# Editing a minibinder against a phosphoglycerate mutase family protein

The target was a phosphoglycerate mutase family protein from Bacillota.

Target sequence: MIYLMRHGADPDNRFGGWSGNGLTETGRLELHWAKHKLSDKGITSIYSSDLKRAKETAEIVADSLSLDIIYLPQFREVNNGLLAGMEKSEAFEKYPGKYWRKLAWTETWPGGESPEQFFFRIKGSWCDFKKQVGKRNALLVAHGGVINVILCLENGIAYTNKQTHFQIKDAGIVELDV

Starting binder: MILKFKSADGRHEVELKAEDGVSLEDVLEDFDEVFEENPDAVDVDDDDELEFKTKNVTIKIKGNKKDGTEN

Modelled complex:
């Protein structure tokens, strides 16, 4: 079993991606609720994106499960380059019309990655991760965009940045029998 | 301090109330102790409500029916 967990709530007035922002107070509280949903799943290993909001989420869960965390930067959210962590009002002024859903497949964020690069990074990372985990029950703490790609892959759905097929809420948990 | 959230699956609403000056860390510690002592509190039944009073906080946990029209 692999369990996918989206990080807890972070500030919604800023771009995410490779942002350095951490969890809100409500995000931390919700994780102290959600961690109890994992106590009886037989999880023996915890993996996480190394972005601050994922790191803080993984720390709360790992403390509850008494497990160490292995950080995997290949599972970071989309690299949105110069927009990372930028206040949305400032980003709209500096980069008008630059939205994830508006990028062409091979068009990059300024200083960042394209939908194509993001997709193939997550596809390759997920393939390697499944081999690394083997038969163990593992938790992967990651991001909404990352989890959507993984679920598209596992369900045979073609990924596109133009549509989100699998929406997962902050602190949400998905179980995969892989 | 008043903190509120709806669980990610929409099945529960949680509210914490603490007096001014209580730290977030103290609130979270008391919250965790409630679940250590009452592990079934994560599964409060539909339309039921539990209330816990601790040293630093009052915690209310409400079970909700899954609402809305199915597609």
């Amino acid at each position: 079993m692999i369990y996918l967990m989206r990080h807890g709530a972070d500030p919604d007035n800023r771009f995410g991606g490779w942002s350095g922002n951490g969890l809100t107070e409500t995000g931390r509280l919700e994780l102290h609720w959600a961690k109890h949903k994992l106590s009886d799943k037989g999880i023996t290993s915890i993996y996480s994106s190394d972005l601050k909001r994922a790191k803080e989420t993984a720390e709360i869960v790992a403390d509850s499960l008494s497990l160490d965390i292995i950080y995997l930067p290949q599972f970071r959210e989309v690299n949105n380059g110069l927009l990372a962590g930028m206040e949305k009002s400032e980003a709209f002024e500096k980069y008008p019309g630059k939205y994830w859903r508006k990028l062409a497949w091979t068009e990059t964020w300024p200083g960042g990655e394209s939908p194509e690069q993001f997709f193939f990074r997550i596809k390759g990372s997920w393939c390697d991760f499944k081999k690394q985990v083997g038969k163990r029950n593992a938790l992967l703490v990651a991001h909404g965009g990352v989890i959507n790609v993984i679920l598209c892959l596992e369900n045979g759905i073609a990924y596109t940045n133009k549509q989100t097929h699998f929406q997962i809420k902050d602190a949400g948990i998905v179980e995969l029998d892989v | 301090m008043i903190l509120k959230f709806k669980s990610a699956d929409g099945r529960h609403e949680v509210e914490l109330k603490a007096e001014d000056g209580v730290s977030l860390e103290d609130v979270l510690e008391d919250f965790d102790e409630v679940f250590e002592e009452n592990p079934d509190a994560v599964d409060v039944d539909d339309d039921d409500e539990l209330e816990f009073k601790t040293k630093n906080v009052t915690i209310k946990i409400k079970g909700n029916k899954k609402d809305g029209t199915e597609n």

All structures and binding effects described here were computed, and none was measured.

## F35L

F35L was predicted to leave binding about where it started. Phe35, in the binder's first helix, lay against the target's Trp33 and His36, and leucine reached the same residues. A nonaromatic hydrophobic side chain apparently could do the job, but with no clear benefit, the starting design remained the incumbent.

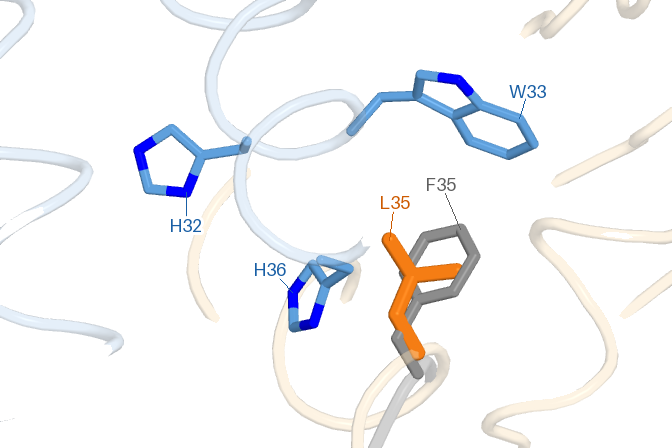
F35L near the target's His32, Trp33 and His36, with the old side chain in gray, the new one in orange and target residues in blue. In every panel, a dashed line is a polar contact in that particular model; the description keeps to bonds found in a majority of the models.

## A8G

A8G was predicted to diminish binding. The binder's Ala8 sat in a loop, just grazing the target's Glu30 and the stretch from Lys169 to Gly172. The glycine mutant could not be placed reliably on the target. Glycine may have loosened the loop, though such faint original contacts explain little.

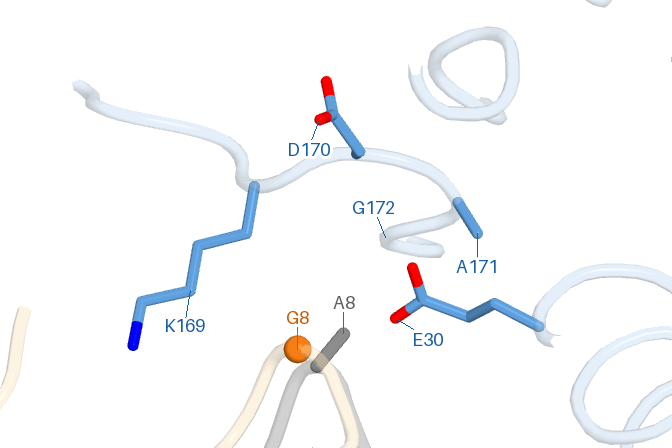
A8G beside the target's Glu30, Lys169, Asp170, Ala171 and Gly172.

## F5Y

The modelled interaction got weaker with F5Y. From the binder's first strand, Phe5 rested against the target's Leu29, Glu30 and Trp33, whereas the mutant had no trustworthy bound arrangement. Tyrosine adds only a hydroxyl, so the pocket may have lacked either room or a hydrogen-bonding partner for it.

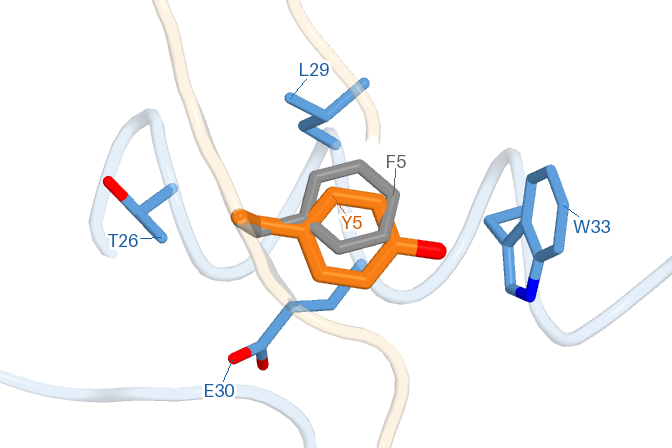
F5Y with the target's Thr26, Leu29, Glu30 and Trp33.

## L16A

L16A was predicted to boost binding greatly, and the mutant became the incumbent. Position 16, in the binder's second strand, touched the target's Leu29 as either leucine or alanine. The differences appeared elsewhere: the binder's Leu3 gained contact with the target's Glu25, Leu28 with Arg28, and Val42 with His36, while the salt bridge from the binder's Asp43 to the target's Lys37 disappeared.

One reading is that the larger side chain had crowded the interface, and trimming it let the binder settle more closely along the target's helix.

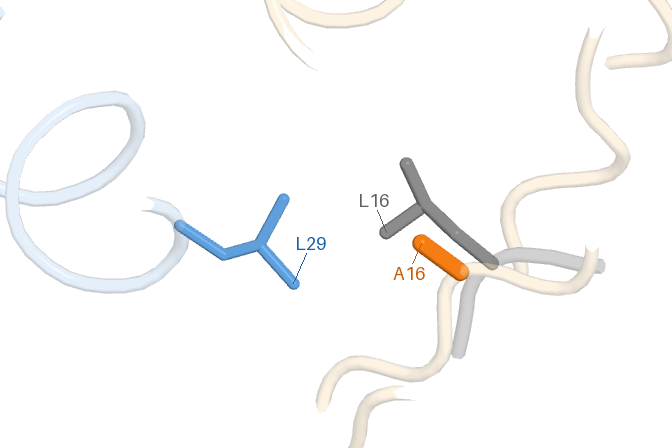
L16A next to the target's Leu29.

## F31I

F31I brought a large predicted loss. Phe31, in the binder's first helix, spanned the target's Leu29, His32 and Trp33. Isoleucine kept only Leu29, and a new contact between the binder's Val42 and the target's Lys37 did not compensate. Hydrophobicity alone seemed insufficient here, probably because a short, branched side chain lacks the reach and flat face of a ring.

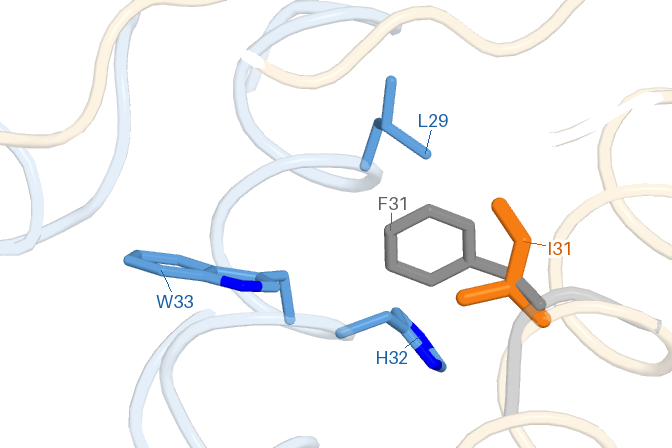
F31I with the target's Leu29, His32 and Trp33.

## F31W

F31W was predicted to be tolerated, without improving on the incumbent. Tryptophan preserved the contacts with the target's Leu29, His32 and Trp33 and added a hydrogen bond to the His32 backbone.

Nearby, the binder's Leu24 replaced Leu28 against the target's Arg28. The binder's Val42 reached Trp33, and its Asp32 lost some contact with His32. These trades may have cancelled out, and Phe31 stayed.

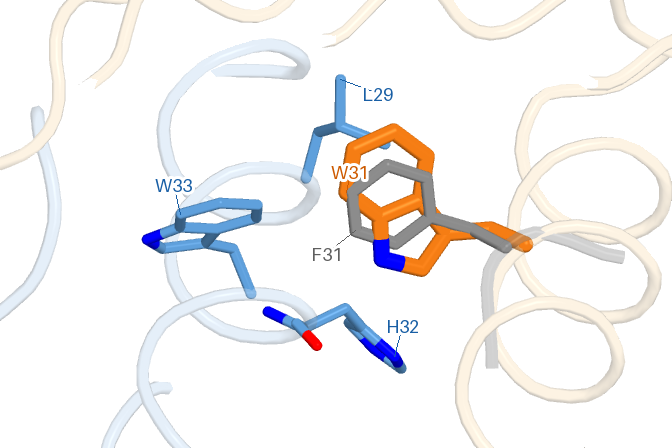
F31W alongside the target's Leu29, His32 and Trp33.

## S7V

S7V was predicted to be harmful. Both serine and valine touched the target's Trp33 from this binder loop. The binder's Ala8 gained contact with the target's Lys169, while its Leu28 lost Arg28. Valine's branching may have nudged the loop and shifted the binder, but the contacts gave no firm explanation.

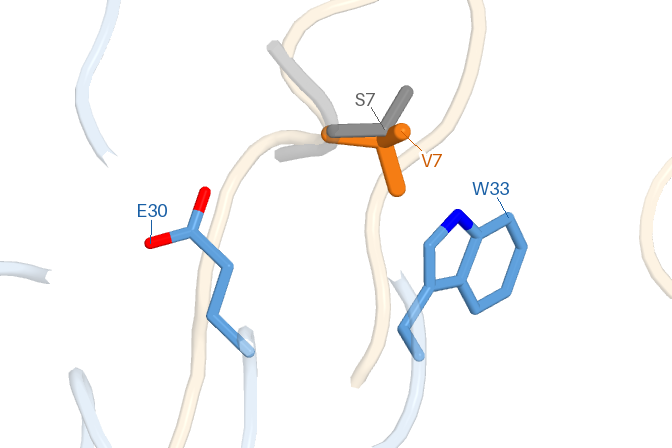
S7V near the target's Glu30 and Trp33.

## F5H

F5H was predicted to be very damaging. Where the binder's Phe5 had nestled among the target's Leu29, Glu30 and Trp33, histidine left the model unable to settle on a convincing complex. Histidine and tyrosine both put polar atoms on the ring, so their shared predicted loss suggested a pocket that prefers a fully nonpolar one.

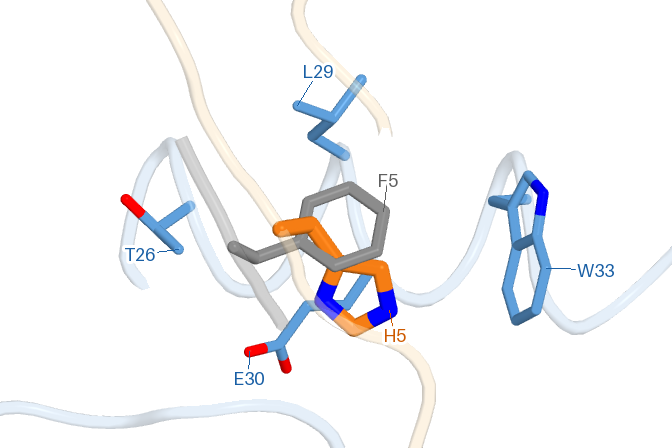
F5H with the target's Thr26, Leu29, Glu30 and Trp33.

## K4H

Predicted binding hardly moved with K4H, and the edit was not kept. Lysine and histidine alike only brushed the target's Thr26. Neighboring side chains in a strand point to opposite sides, so with the binder's Leu3 and Phe5 facing the target, position 4 probably pointed mostly away.

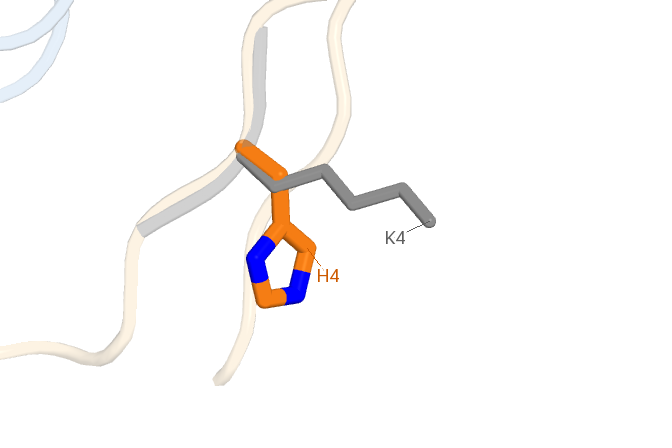
K4H, with no target residue close enough to be drawn.

## D32S

D32S produced a predicted loss. Asp32, in the binder's first helix, leaned against the target's His32, hydrogen-bonded to it and formed a salt bridge with the target's Lys35. Serine retained only a hydrogen bond to Lys35. Being shorter and uncharged, it presumably could not replace a carboxylate that both complemented the lysine's charge and reached the histidine.

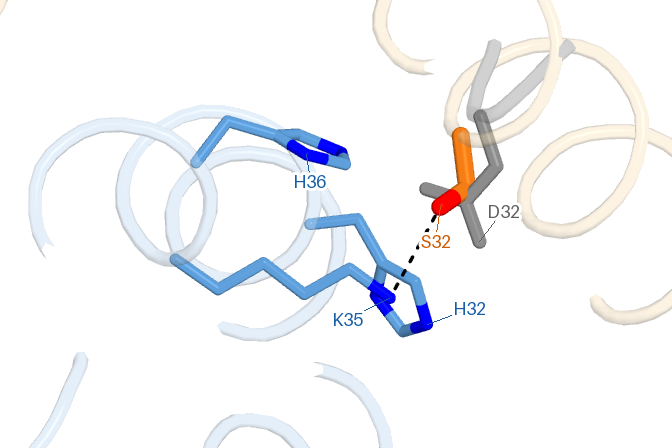
D32S with the target's His32, Lys35 and His36.

## A8E

A8E weakened the modelled interaction. Where the binder's Ala8 had merely skimmed the target, glutamate pressed against Lys169 and Gly172 and made a backbone hydrogen bond with Lys169. Additional contact was therefore no guarantee of a predicted gain. The new charge may have been uncomfortable near the target's Glu30 and Asp170. With glycine also disfavored, alanine may have offered a useful balance of small size and backbone restraint.

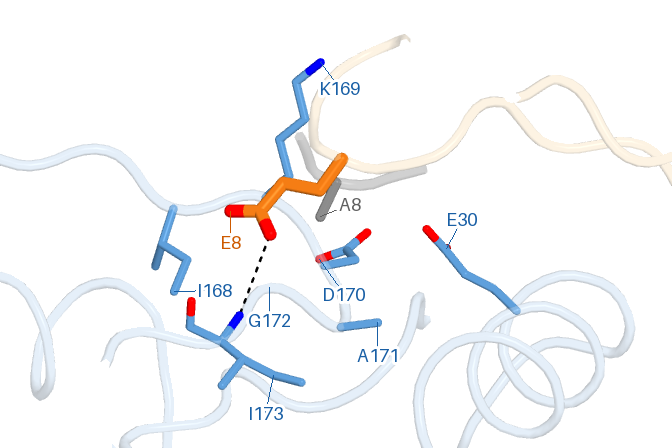
A8E beside the target's Glu30 and the segment from Ile168 to Ile173.

## V42L

V42L was predicted to be advantageous, and it joined L16A in the new incumbent. In the binder's second helix, Val42 had been resting against the target's His36. Leucine kept that contact, extended to Trp33 and made a backbone hydrogen bond with Lys37. Its extra length likely helped cover the exposed face of the tryptophan.

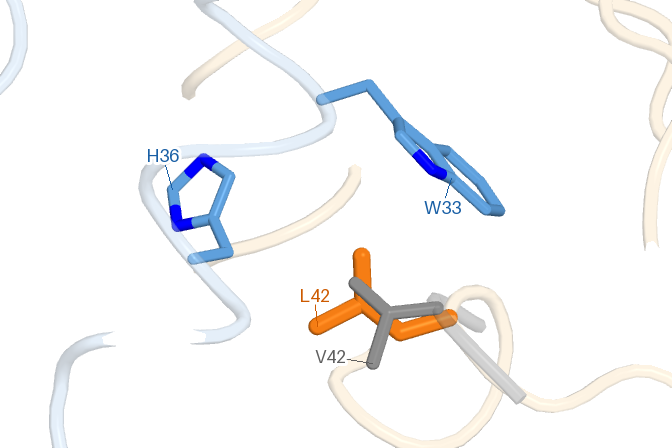
V42L next to the target's Trp33 and His36.

## F31K

F31K was predicted to diminish binding sharply. The binder's Phe31 had covered the target's Leu29, His32 and Trp33, and no dependable binding arrangement emerged with lysine. A flexible, charged side chain was probably a poor substitute for a ring in this largely buried spot.

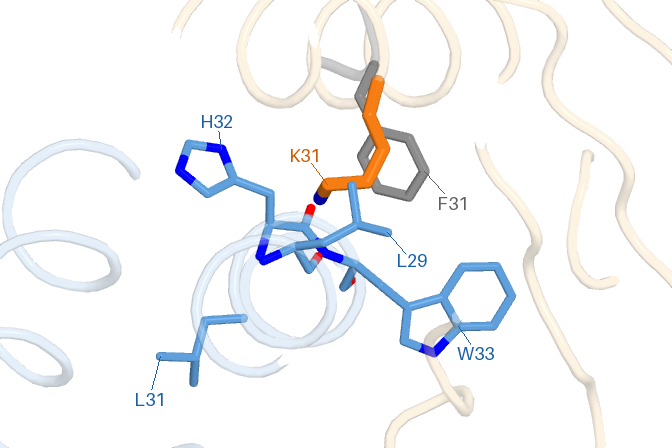
F31K, laid onto the earlier design's pose, with the target's Leu29, Leu31, His32 and Trp33.

## F31A

The modelled interaction got weaker with F31A. Alanine lost the target's His32 and Trp33 and scarcely reached Leu29. The binder's Phe35 picked up Leu29 and His32, but both it and Leu42 let go of the target's His36. A salt bridge also formed between the binder's Asp9 and the target's Lys37.

Phe35 may have partly filled the vacancy, which could explain a milder predicted loss than with isoleucine or lysine. Still, only an aromatic replacement had matched phenylalanine here.

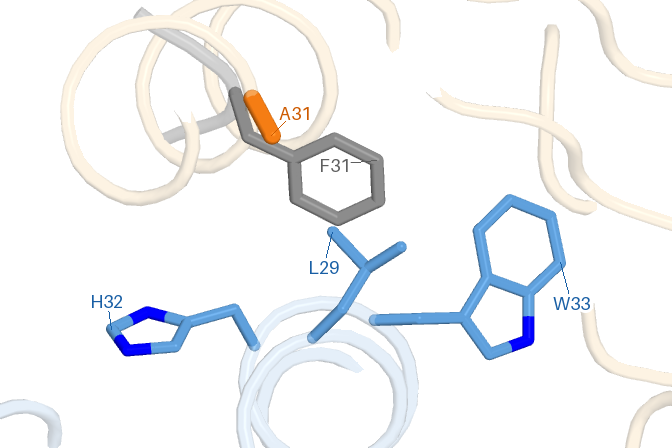
F31A with the target's Leu29, His32 and Trp33.

## F35L with Ala16 and Leu42 in place

F35L gave a predicted gain on this background and was carried into the incumbent. As before, phenylalanine and leucine both contacted the target's Trp33 and His36, so the contacts did not explain why a once neutral edit now helped. The binder's Leu42 now shared those partners, and a smaller neighbor may have fitted better beside it. However, L16A had also arrived since the earlier attempt, and the influence of the two could not be separated.

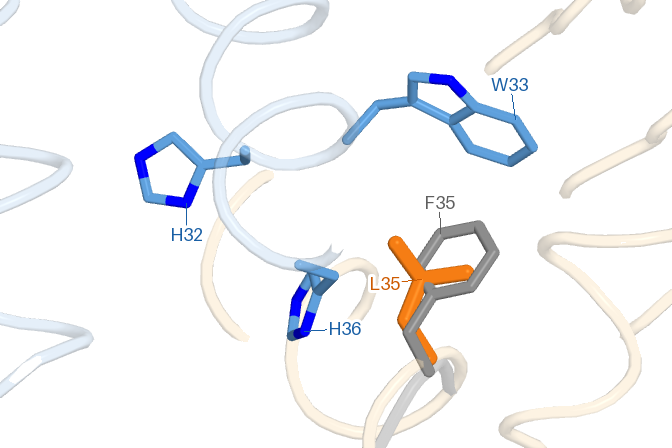
F35L near the target's His32, Trp33 and His36.

## N71G

N71G was predicted to be harmless but offered no gain, so the incumbent stood. Neither asparagine nor glycine at the binder's C-terminus made lasting contact with the target, which probably left little for the edit to affect.

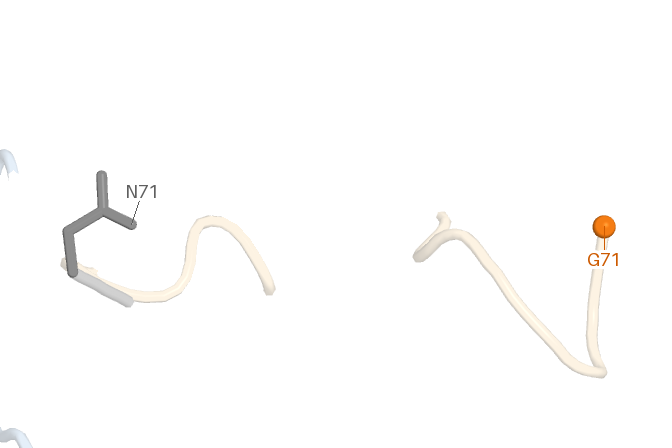
N71G, with the old binder laid onto the new pose and no target residue close enough to be drawn.

## E70D

E70D made no appreciable difference to predicted binding and was also set aside. It shortened an acidic side chain in the binder's tail, where neither version engaged the target consistently.

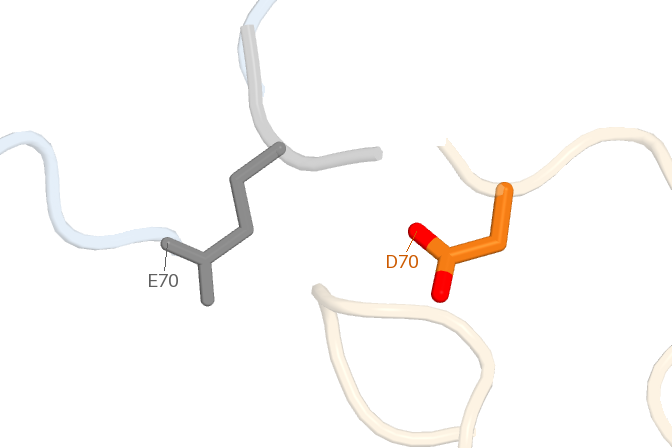
E70D, with the old binder laid onto the new pose and no target residue near enough to show.

## The resulting design

The best design overall was L16A+F35L+V42L. It was predicted to bind far better than the starting binder, with a confidently modelled interface.

Final binder: MILKFKSADGRHEVEAKAEDGVSLEDVLEDFDEVLEENPDALDVDDDDELEFKTKNVTIKIKGNKKDGTEN

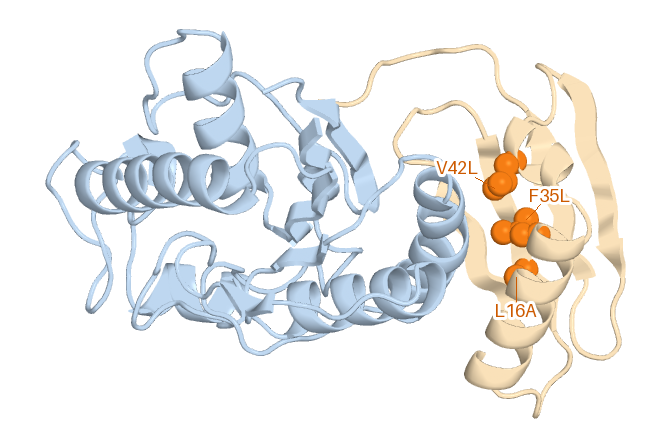
The whole final complex, with the target in pale blue, the binder in pale orange and the side chains changed by L16A+F35L+V42L as orange spheres.

## What this target wants from a binder

The predictions favored a close, mostly hydrophobic fit along the target's helix from Glu25 to Lys37, centered on Leu29, His32 and Trp33. The binder's Phe5 and Phe31 anchored it, each reaching both Leu29 and Trp33. Position 5 did best with a nonpolar ring, while position 31 needed a large aromatic side chain, either phenylalanine or tryptophan. At the polar edge, the binder's Asp32 suited the target's His32 and Lys35.

Around those anchors, size seemed decisive. The predictions preferred a small alanine at binder position 16, facing Leu29, and leucines at 35 and 42, facing Trp33 and His36, although Leu35 helped only after the other two edits. The binder's Leu3, Leu24 and Leu28 covered the Glu25 end of the helix, and His12, Val14 and Ile61 surrounded Trp33, but none of these was varied.

The predictions argued against polar rings at binder position 5, nonaromatic side chains at 31, trading the charge at 32 for serine, and replacing the loop's small Ser7 and Ala8 with the alternatives tried. Edits at positions 4, 70 and 71, with little or no target contact, offered no predicted benefit.